# Designing a nanobody against the lipoprotein LpqO

The nanobody covers a patch of LpqO, a putative conserved lipoprotein from Actinomycetes, where a helix lies beside the edge of a beta sheet. The patch offers exposed backbone for hydrogen bonding and a cluster of hydrophobic side chains bordered by polar and charged ones. Every structure and outcome here is computed, and none rests on a binding measurement.

Target sequence: MATGVRAALDETATPPAEPAASAEPGIDLDTAGIDAALGTEGRNDGGIYKFSFARADEVTMDDRVLEPAMGVTTAINFQPTGGGKAAINGDFAMTHEEVQPVIQALRAGGIEIVELHNHVLEDEPRLFYLHFWANDDAVQLAQALSEAVKSHDVKPAG

Starting nanobody: EVQLVESGGGLVQPGGSLRLSCAASGRTSSLKYMAWFRQAPGQEREFVAGINLVDGEILYADSVRGRFTNSRDNSKNTLYLQMNSLRAEDTAVYYCAAPDYILRDVGSEAEFYEYWGQGTLVTVSS

Predicted starting complex, target first:
Amino acid sequence: MATGVRAALDETATPPAEPAASAEPGIDLDTAGIDAALGTEGRNDGGIYKFSFARADEVTMDDRVLEPAMGVTTAINFQPTGGGKAAINGDFAMTHEEVQPVIQALRAGGIEIVELHNHVLEDEPRLFYLHFWANDDAVQLAQALSEAVKSHDVKPAG
Amino acid sequence: EVQLVESGGGLVQPGGSLRLSCAASGRTSSLKYMAWFRQAPGQEREFVAGINLVDGEILYADSVRGRFTNSRDNSKNTLYLQMNSLRAEDTAVYYCAAPDYILRDVGSEAEFYEYWGQGTLVTVSS
């Protein structure tokens, strides 16, 4: 007596699927290796592994302190691309004197500089923001990013 | 690697005009921004005009707005600076400069430029 394979039975008894938005996707990266390189723990946000670093100095506009939530942070995103690789992007929030050391660290790690700009012309100290991009081994990129993070006055934001 | 070569400098009377050229060669497809700077004797290098090569937006220093015009050759490898109504204080060596990335709202910062030409001298004197 032969028994056939039955693949279709679950369709009639399956309850409504839970919304996918109620669960975080897994992240296909060596997050322990990335965390070790950057000296802090990242956060999985919808399948993207994220880091945030706040300015260690006080940043003001019109004599009011700008909090990290107002976008005065260095942000780094790792999007998995398979095989331990990630596409990275984000911003470095730098003072004028920090721009060249950060650029040098990123280029030494093979990370592309996309754009340099500012967000607010009246902030104190004046901040410059650098967009970057690469797609390579995630731990290798994290090691290069660590040198860039060390090149400006920031601390993990949480 | 990018090379920038300026030309068109010379001696001109006050109220006169000159057109400067900047020819770019090498890896020019990576260029996203170009600018003119100038330096008078004993002075720091100052921004004159810049152009975003992606969207065509042009920025002028206040001291030259309305007198100087940036434009580019149809080849897109040559940038021009048309200088009209020249004054003695416009006397300087004029430099073409470019970074290897986009500059937005920070184009006046000379230290963000990686490639520099050798300069072309403009003298405004009667």

Both chains are numbered sequentially, without an antibody scheme. The starting binder makes its contacts through CDR3. The backbone of its Ile102 and Arg104 pairs with the target strand at Val114 and Leu116, while its Tyr101, Leu103, Val106 and Phe112 gather around target Leu116. At the margins, binder Asp100 and Glu114 form salt bridges with target Arg107, and binder Glu109 and Glu111 hydrogen-bond to target His96. Each variant is made from, and compared with, the best design so far, called the parent. All mutations are in the binder.

1. Tyr101Glu+Ile102Leu+Glu109Lys ranks far lower than the starting design. In the parent, Tyr101 rests against target Ile103, Ile113 and Leu116, Ile102 lies along the target strand, and Glu109 pairs with target Arg126. The variant cannot be placed reliably on the target. A carboxylate among hydrophobic residues and a lysine facing an arginine are both plausible causes, though neither is tested alone. The starting design remains the parent.

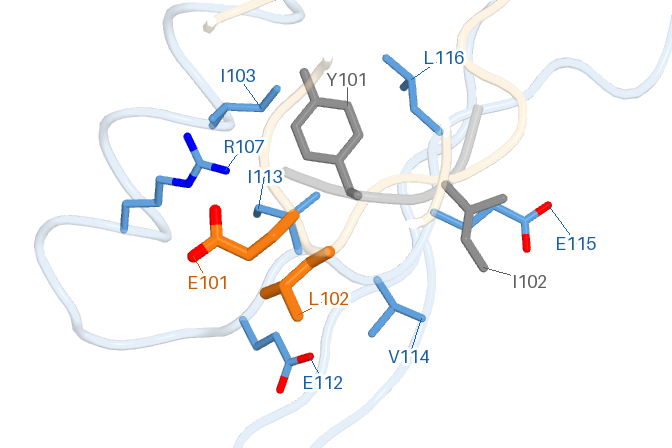
Ile102Leu and Tyr101Glu laid onto the parent's pose, with old side chains gray, new ones orange, and target residues including Ile103, Ile113 and Leu116 blue. Only one of the repeated predictions is pictured each time, with dashes for its possible hydrogen bonds; the text counts only contacts that most of the models share.

2. Glu109Tyr+Glu111Asp+Glu114Asp is predicted to be helpful. Binder position 109 gives up its hydrogen bond to target His96 and its salt bridge to Arg126, and instead lays a ring against His96 and Phe128. The shorter acids keep their target partners, His96 and Gln100 for Asp111 and Arg107 for Asp114. Binder Phe112 also gains contact with His96, while Val106 loses target Asn118. Broader aromatic packing may explain the gain, but the credit cannot be divided. This variant becomes the parent.

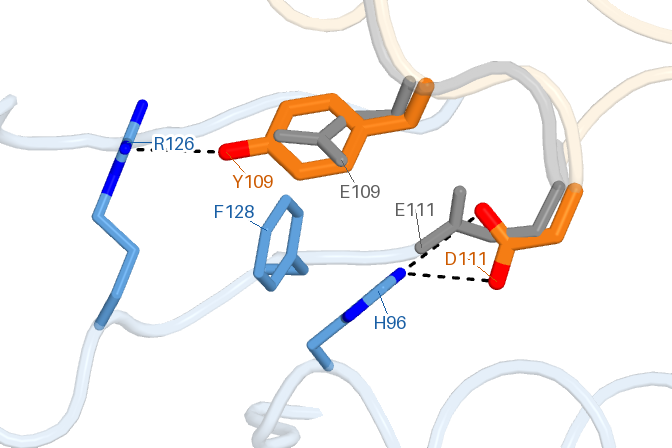
Glu109Tyr and Glu111Asp beside target His96, Arg126 and Phe128.

3. Tyr101Trp+Asp105Ala+Asp114Ser is expected to hurt badly. The tryptophan keeps target Ile103 and Ile113 but trades Val114 and Leu116 for Arg107, suggesting that the larger ring fits less well against the strand. Binder Ser114 loses the salt bridge to Arg107, and Asp111 no longer packs against target His96. Ala105, like the aspartate before it, only grazes target Asn118. None of these mutations is kept.

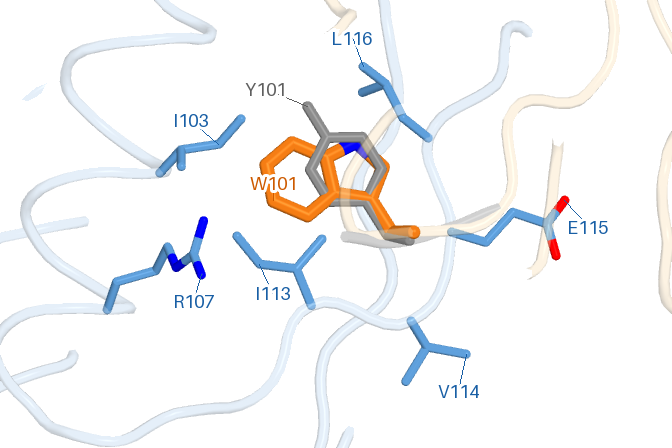
Tyr101Trp with target Ile103, Arg107 and the strand from Ile113 to Leu116.

4. Asp100Ile+Ile102Asn+Tyr109Lys is predicted to be very harmful. No dependable pose emerges, so any explanation rests on the parent's contacts. Isoleucine cannot replace the salt bridge from binder Asp100 to target Arg107, asparagine is less suited than isoleucine to a strand conformation, and lysine lacks the ring that meets target His96 and Phe128. Any of these could contribute, and the parent stands.

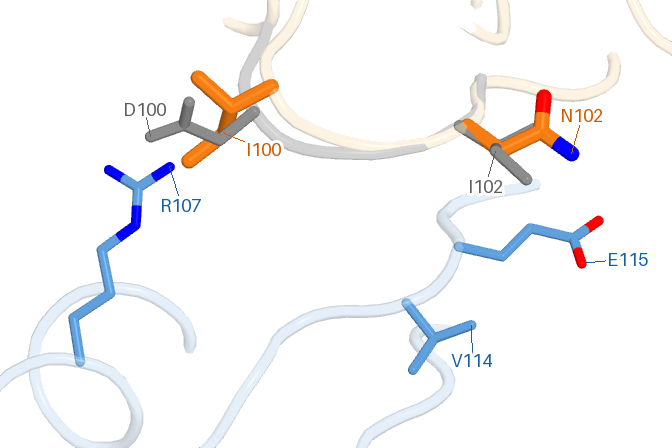
Ile102Asn and Asp100Ile near target Arg107, Val114 and Glu115.

5. Tyr101Phe+Gly107Ala+Phe112Leu ranks lower. Binder Phe101 retains target Ile103, Ile113 and Leu116, though not Val114, and binder position 107 has no lasting contact before or after. Leu112 still meets target Val99 and Leu116 but misses His96 and Phe128, which the phenylalanine reaches. That reduced coverage is a likely cost, although the mutations are not separated here. The variant is set aside.

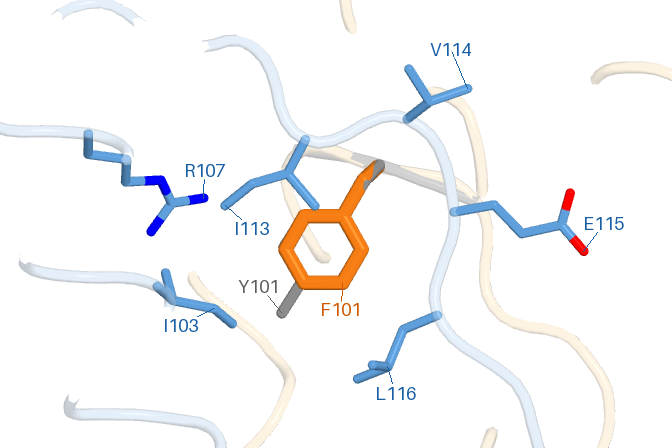
Tyr101Phe among target Ile103, Arg107, Ile113 and Leu116.

6. Val106Thr ranks far below the parent. The valine sits against target Leu116, His117 and Phe128, whereas the threonine makes no persistent contact and the binder adopts a different pose. The two side chains are nearly the same shape, differing by a hydroxyl in place of a methyl group. The probable lesson is that this spot needs a nonpolar surface, since burying a hydroxyl without a partner is costly. Valine stays.

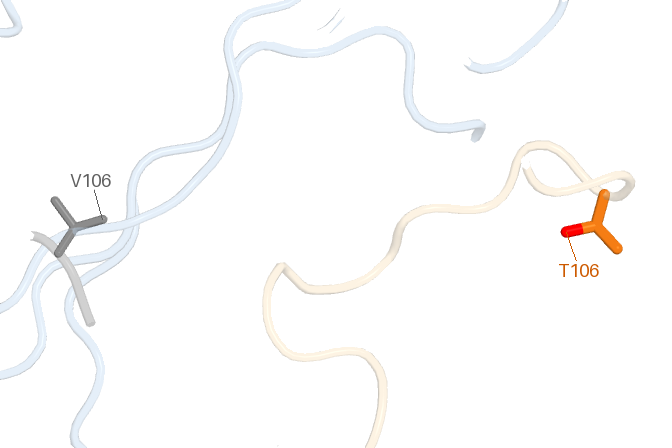
Val106Thr, with the parent laid onto the variant's pose.

7. Pro99Val is expected to help. The binder's proline has no regular contact with the target, and the valine merely brushes target Arg107, so the contacts do not account for the gain. Proline restricts the backbone and lacks an amide hydrogen, and replacing it may let the base of CDR3 settle more comfortably. The mutation is carried forward in the new parent.

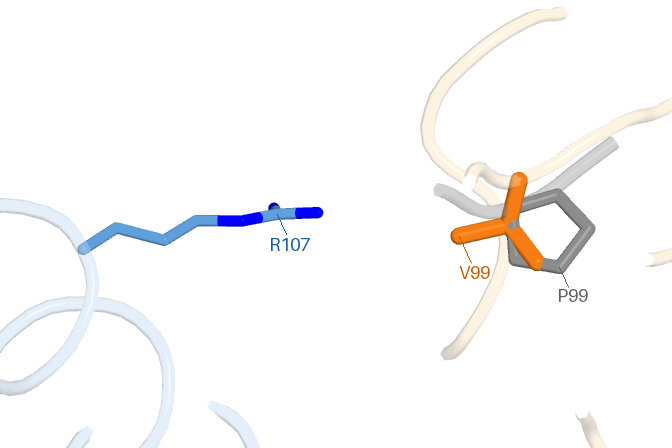
Pro99Val next to target Arg107.

8. Arg104Tyr+Asp105Thr+Asp114Tyr is predicted to be harmful. Binder Tyr104 preserves the backbone hydrogen bond to target Leu116 and the contact with His117, but loses the arginine's packing and salt bridge with Glu115. Binder Tyr114 likewise replaces a salt bridge with a glancing contact at target Arg107. Thr105 gains a hydrogen bond to the backbone of target Asn118, apparently too little to offset the lost charge pairs. The parent is unchanged.

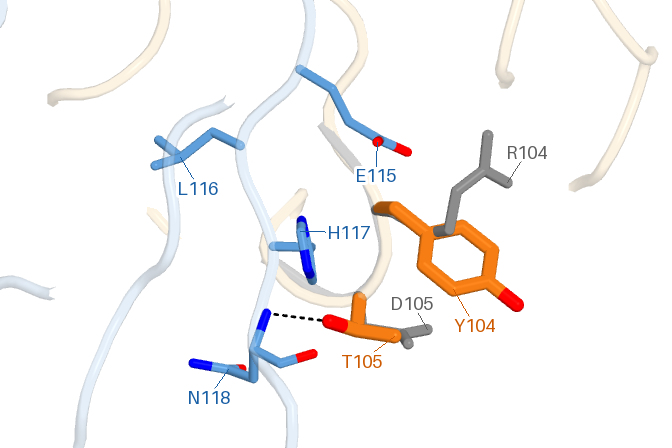
Arg104Tyr and Asp105Thr along target Glu115, Leu116, His117 and Asn118.

9. Val99Pro+Asp111Gly+Phe112Val ranks much lower and is discarded. Its position on the target is uncertain. Restoring proline undoes the previous gain, glycine removes the side chain that hydrogen-bonds to target His96, and valine is probably too small to span target His96, Val99, Leu116 and Phe128 as phenylalanine does. The share of each is unknown.

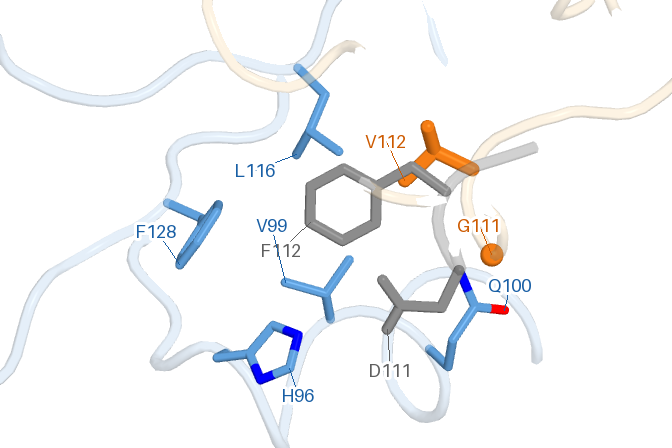
Phe112Val and Asp111Gly with target His96, Val99, Gln100, Leu116 and Phe128.

10. Asp111His is expected to hurt. The histidine keeps the backbone hydrogen bond with target Gln100 and lies against both His96 and Gln100, but the aspartate's hydrogen bond to His96 disappears. Because this is a single mutation, it suggests that a well-placed polar interaction is worth more here than added packing. The parent keeps Asp111.

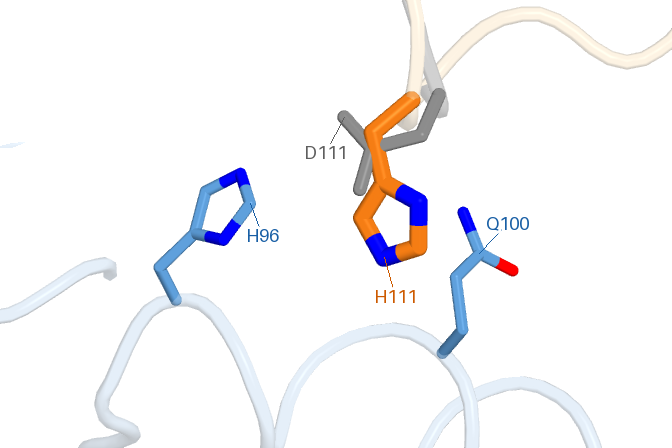
Asp111His beside target His96 and Gln100.

11. Tyr101Leu+Val106Tyr+Asp111Tyr is predicted to be strongly harmful. The modelling finds no convincing arrangement for the complex. Judging from the parent, leucine removes a flat ring from target Ile103, Ile113 and Leu116, Tyr106 may crowd the space beside target His117 and Phe128, and Tyr111 gives up the carboxylate that bonds to target His96. All three mutations are dropped.

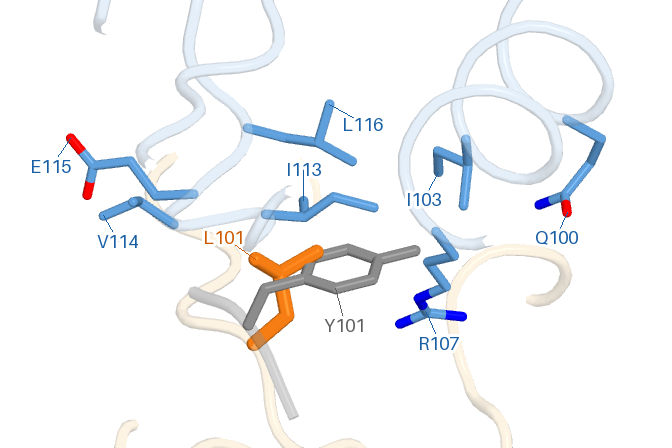
Tyr101Leu with target residues including Gln100, Ile103, Ile113 and Leu116.

12. Tyr109Leu+Asp111Gln+Asp114Asn ranks far lower. Binder Leu109 holds on to target Phe128 but not His96, Gln111 keeps only the backbone hydrogen bond with target Gln100, and the unmutated Phe112 also loses His96. Neutral Asn114 only skims target Arg107, where the aspartate forms a salt bridge. Releasing His96 and removing a charge pair probably both matter. The parent is retained.

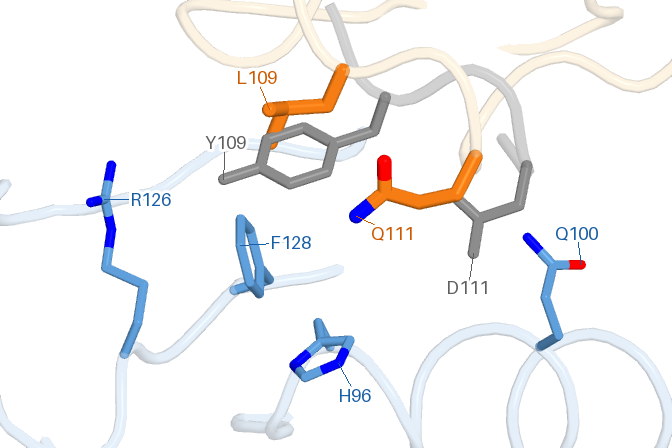
Tyr109Leu and Asp111Gln near target His96, Gln100, Arg126 and Phe128.

13. Tyr101Phe+Asp105Asn+Gly107Val ranks higher and becomes the parent. Binder Phe101 keeps target Ile103, Ile113 and Leu116 and adds Val114, consistent with a nonpolar ring suiting this patch. Asn105 still only grazes target Asn118, and binder Val107, like the glycine, has no stable contact, so any effect of theirs may come through loop shape or charge. Tyr101Phe also appears in the lower-ranking variant 5, and it cannot be given the credit alone.

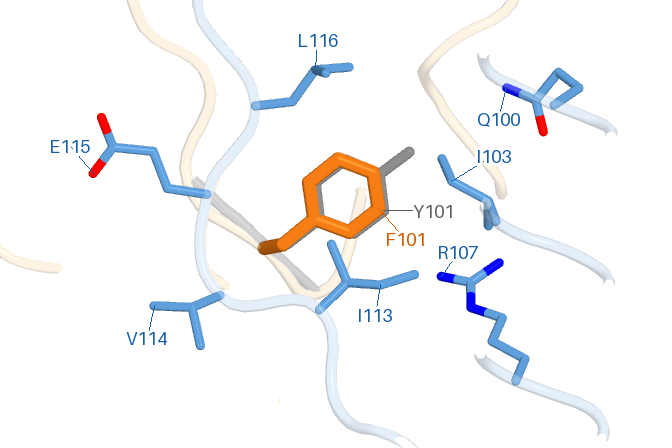
Tyr101Phe with target Gln100, Ile103, Arg107 and the strand from Ile113 to Leu116.

14. Asp111Ile is expected to hurt greatly. The isoleucine leans on target Gln100 and maintains the backbone hydrogen bond there, but its side chain cannot hydrogen-bond to target His96. Histidine and glutamine at this position also lose that bond, whereas glutamate and aspartate both make it. Together these variants point to a preference for an acid, and Asp111 remains.

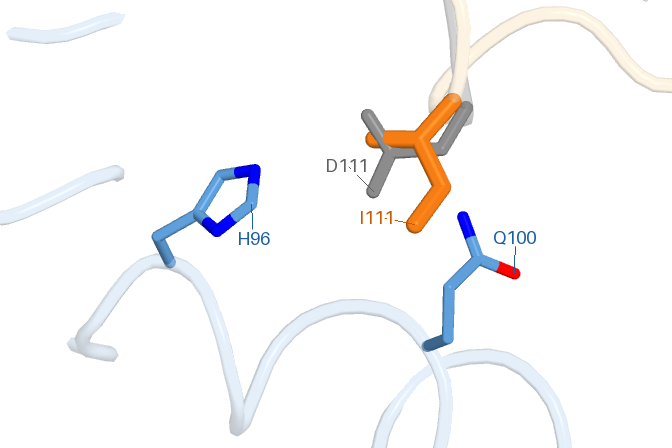
Asp111Ile beside target His96 and Gln100.

15. Ile102Phe is predicted to be very harmful. In the parent, Ile102 rests on target Glu115 while its backbone hydrogen-bonds to that of Val114 and Leu116. The phenylalanine sustains none of these contacts, and binder Arg104 also stops packing against Glu115. Backbone pairing can depend on the side chain: beta-branched isoleucine favors an extended strand, and a bulky ring may push the segment out of line. Isoleucine is kept.

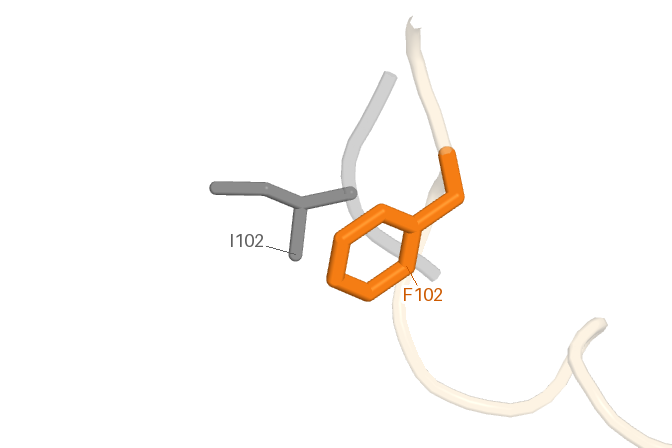
Ile102Phe, with the parent superimposed on the variant's pose.

16. Phe101Leu+Leu103Ile+Val106Leu ranks far below the parent and is not adopted. All three original residues touch target Leu116, with Phe101 extending toward target Ile103 and Val106 toward target Phe128. Although every replacement is hydrophobic, the variant has no trustworthy pose. This suggests that size and branching matter as well as polarity, without showing which position is most sensitive.

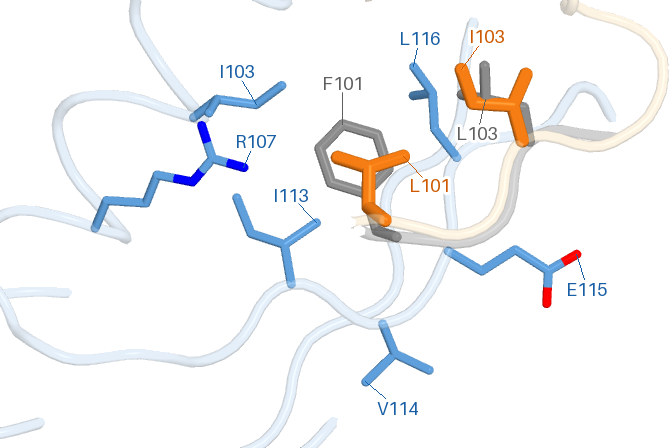
Phe101Leu and Leu103Ile with target residues including Ile103, Ile113, Val114 and Leu116.

17. Phe112Tyr is expected to hurt severely. The parent's ring nestles among target His96, Val99, Leu116 and Phe128, and with one added hydroxyl the binder can no longer be positioned with confidence. This largely nonpolar site probably lacks either room or a hydrogen-bonding partner for the new group. Phenylalanine stays.

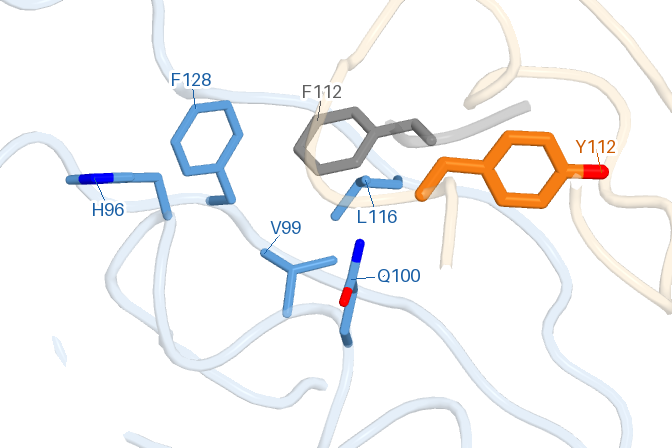
Phe112Tyr among target His96, Val99, Gln100, Leu116 and Phe128.

The best design overall is variant 13, which carries Pro99Val+Tyr101Phe+Asp105Asn+Gly107Val+Glu109Tyr+Glu111Asp+Glu114Asp. It ranks far higher than the starting nanobody, and its interface is predicted with confidence.

Final sequence: EVQLVESGGGLVQPGGSLRLSCAASGRTSSLKYMAWFRQAPGQEREFVAGINLVDGEILYADSVRGRFTNSRDNSKNTLYLQMNSLRAEDTAVYYCAAVDFILRNVVSYADFYDYWGQGTLVTVSS

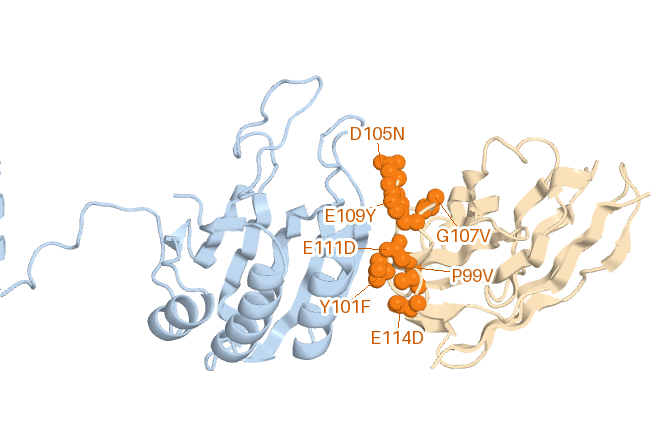
The whole final complex, with the target pale blue, the binder pale orange and the side chains that differ from the start shown as orange spheres.

Against this surface of LpqO, the predictions favor a CDR3 that pairs with the exposed strand and fits closely around target Leu116. Binder Ile102 and Arg104 supply the backbone pairing, and the arginine adds a salt bridge to target Glu115. The favored hydrophobic core of the binder has phenylalanine or tyrosine at 101, leucine at 103, a small nonpolar valine at 106 and phenylalanine at 112. Around that core, the predictions favor a tyrosine at 109 against target His96 and Phe128, an acid at 111 to hydrogen-bond with His96, and acids at 100 and 114 facing target Arg107. Valine is preferred to proline at binder position 99. The evidence is most direct at binder positions 99, 102, 106, 111 and 112, each of which is mutated alone; the other preferences are inferred from combinations.

The predictions disfavor adding a hydroxyl at binder position 106 or 112, placing a bulky ring at 102, and giving up the acid at 111. Combinations that shrink Phe112, replace the ring at 101 with leucine, glutamate or tryptophan, or break the salt bridges to target Arg107 and Glu115 also rank lower.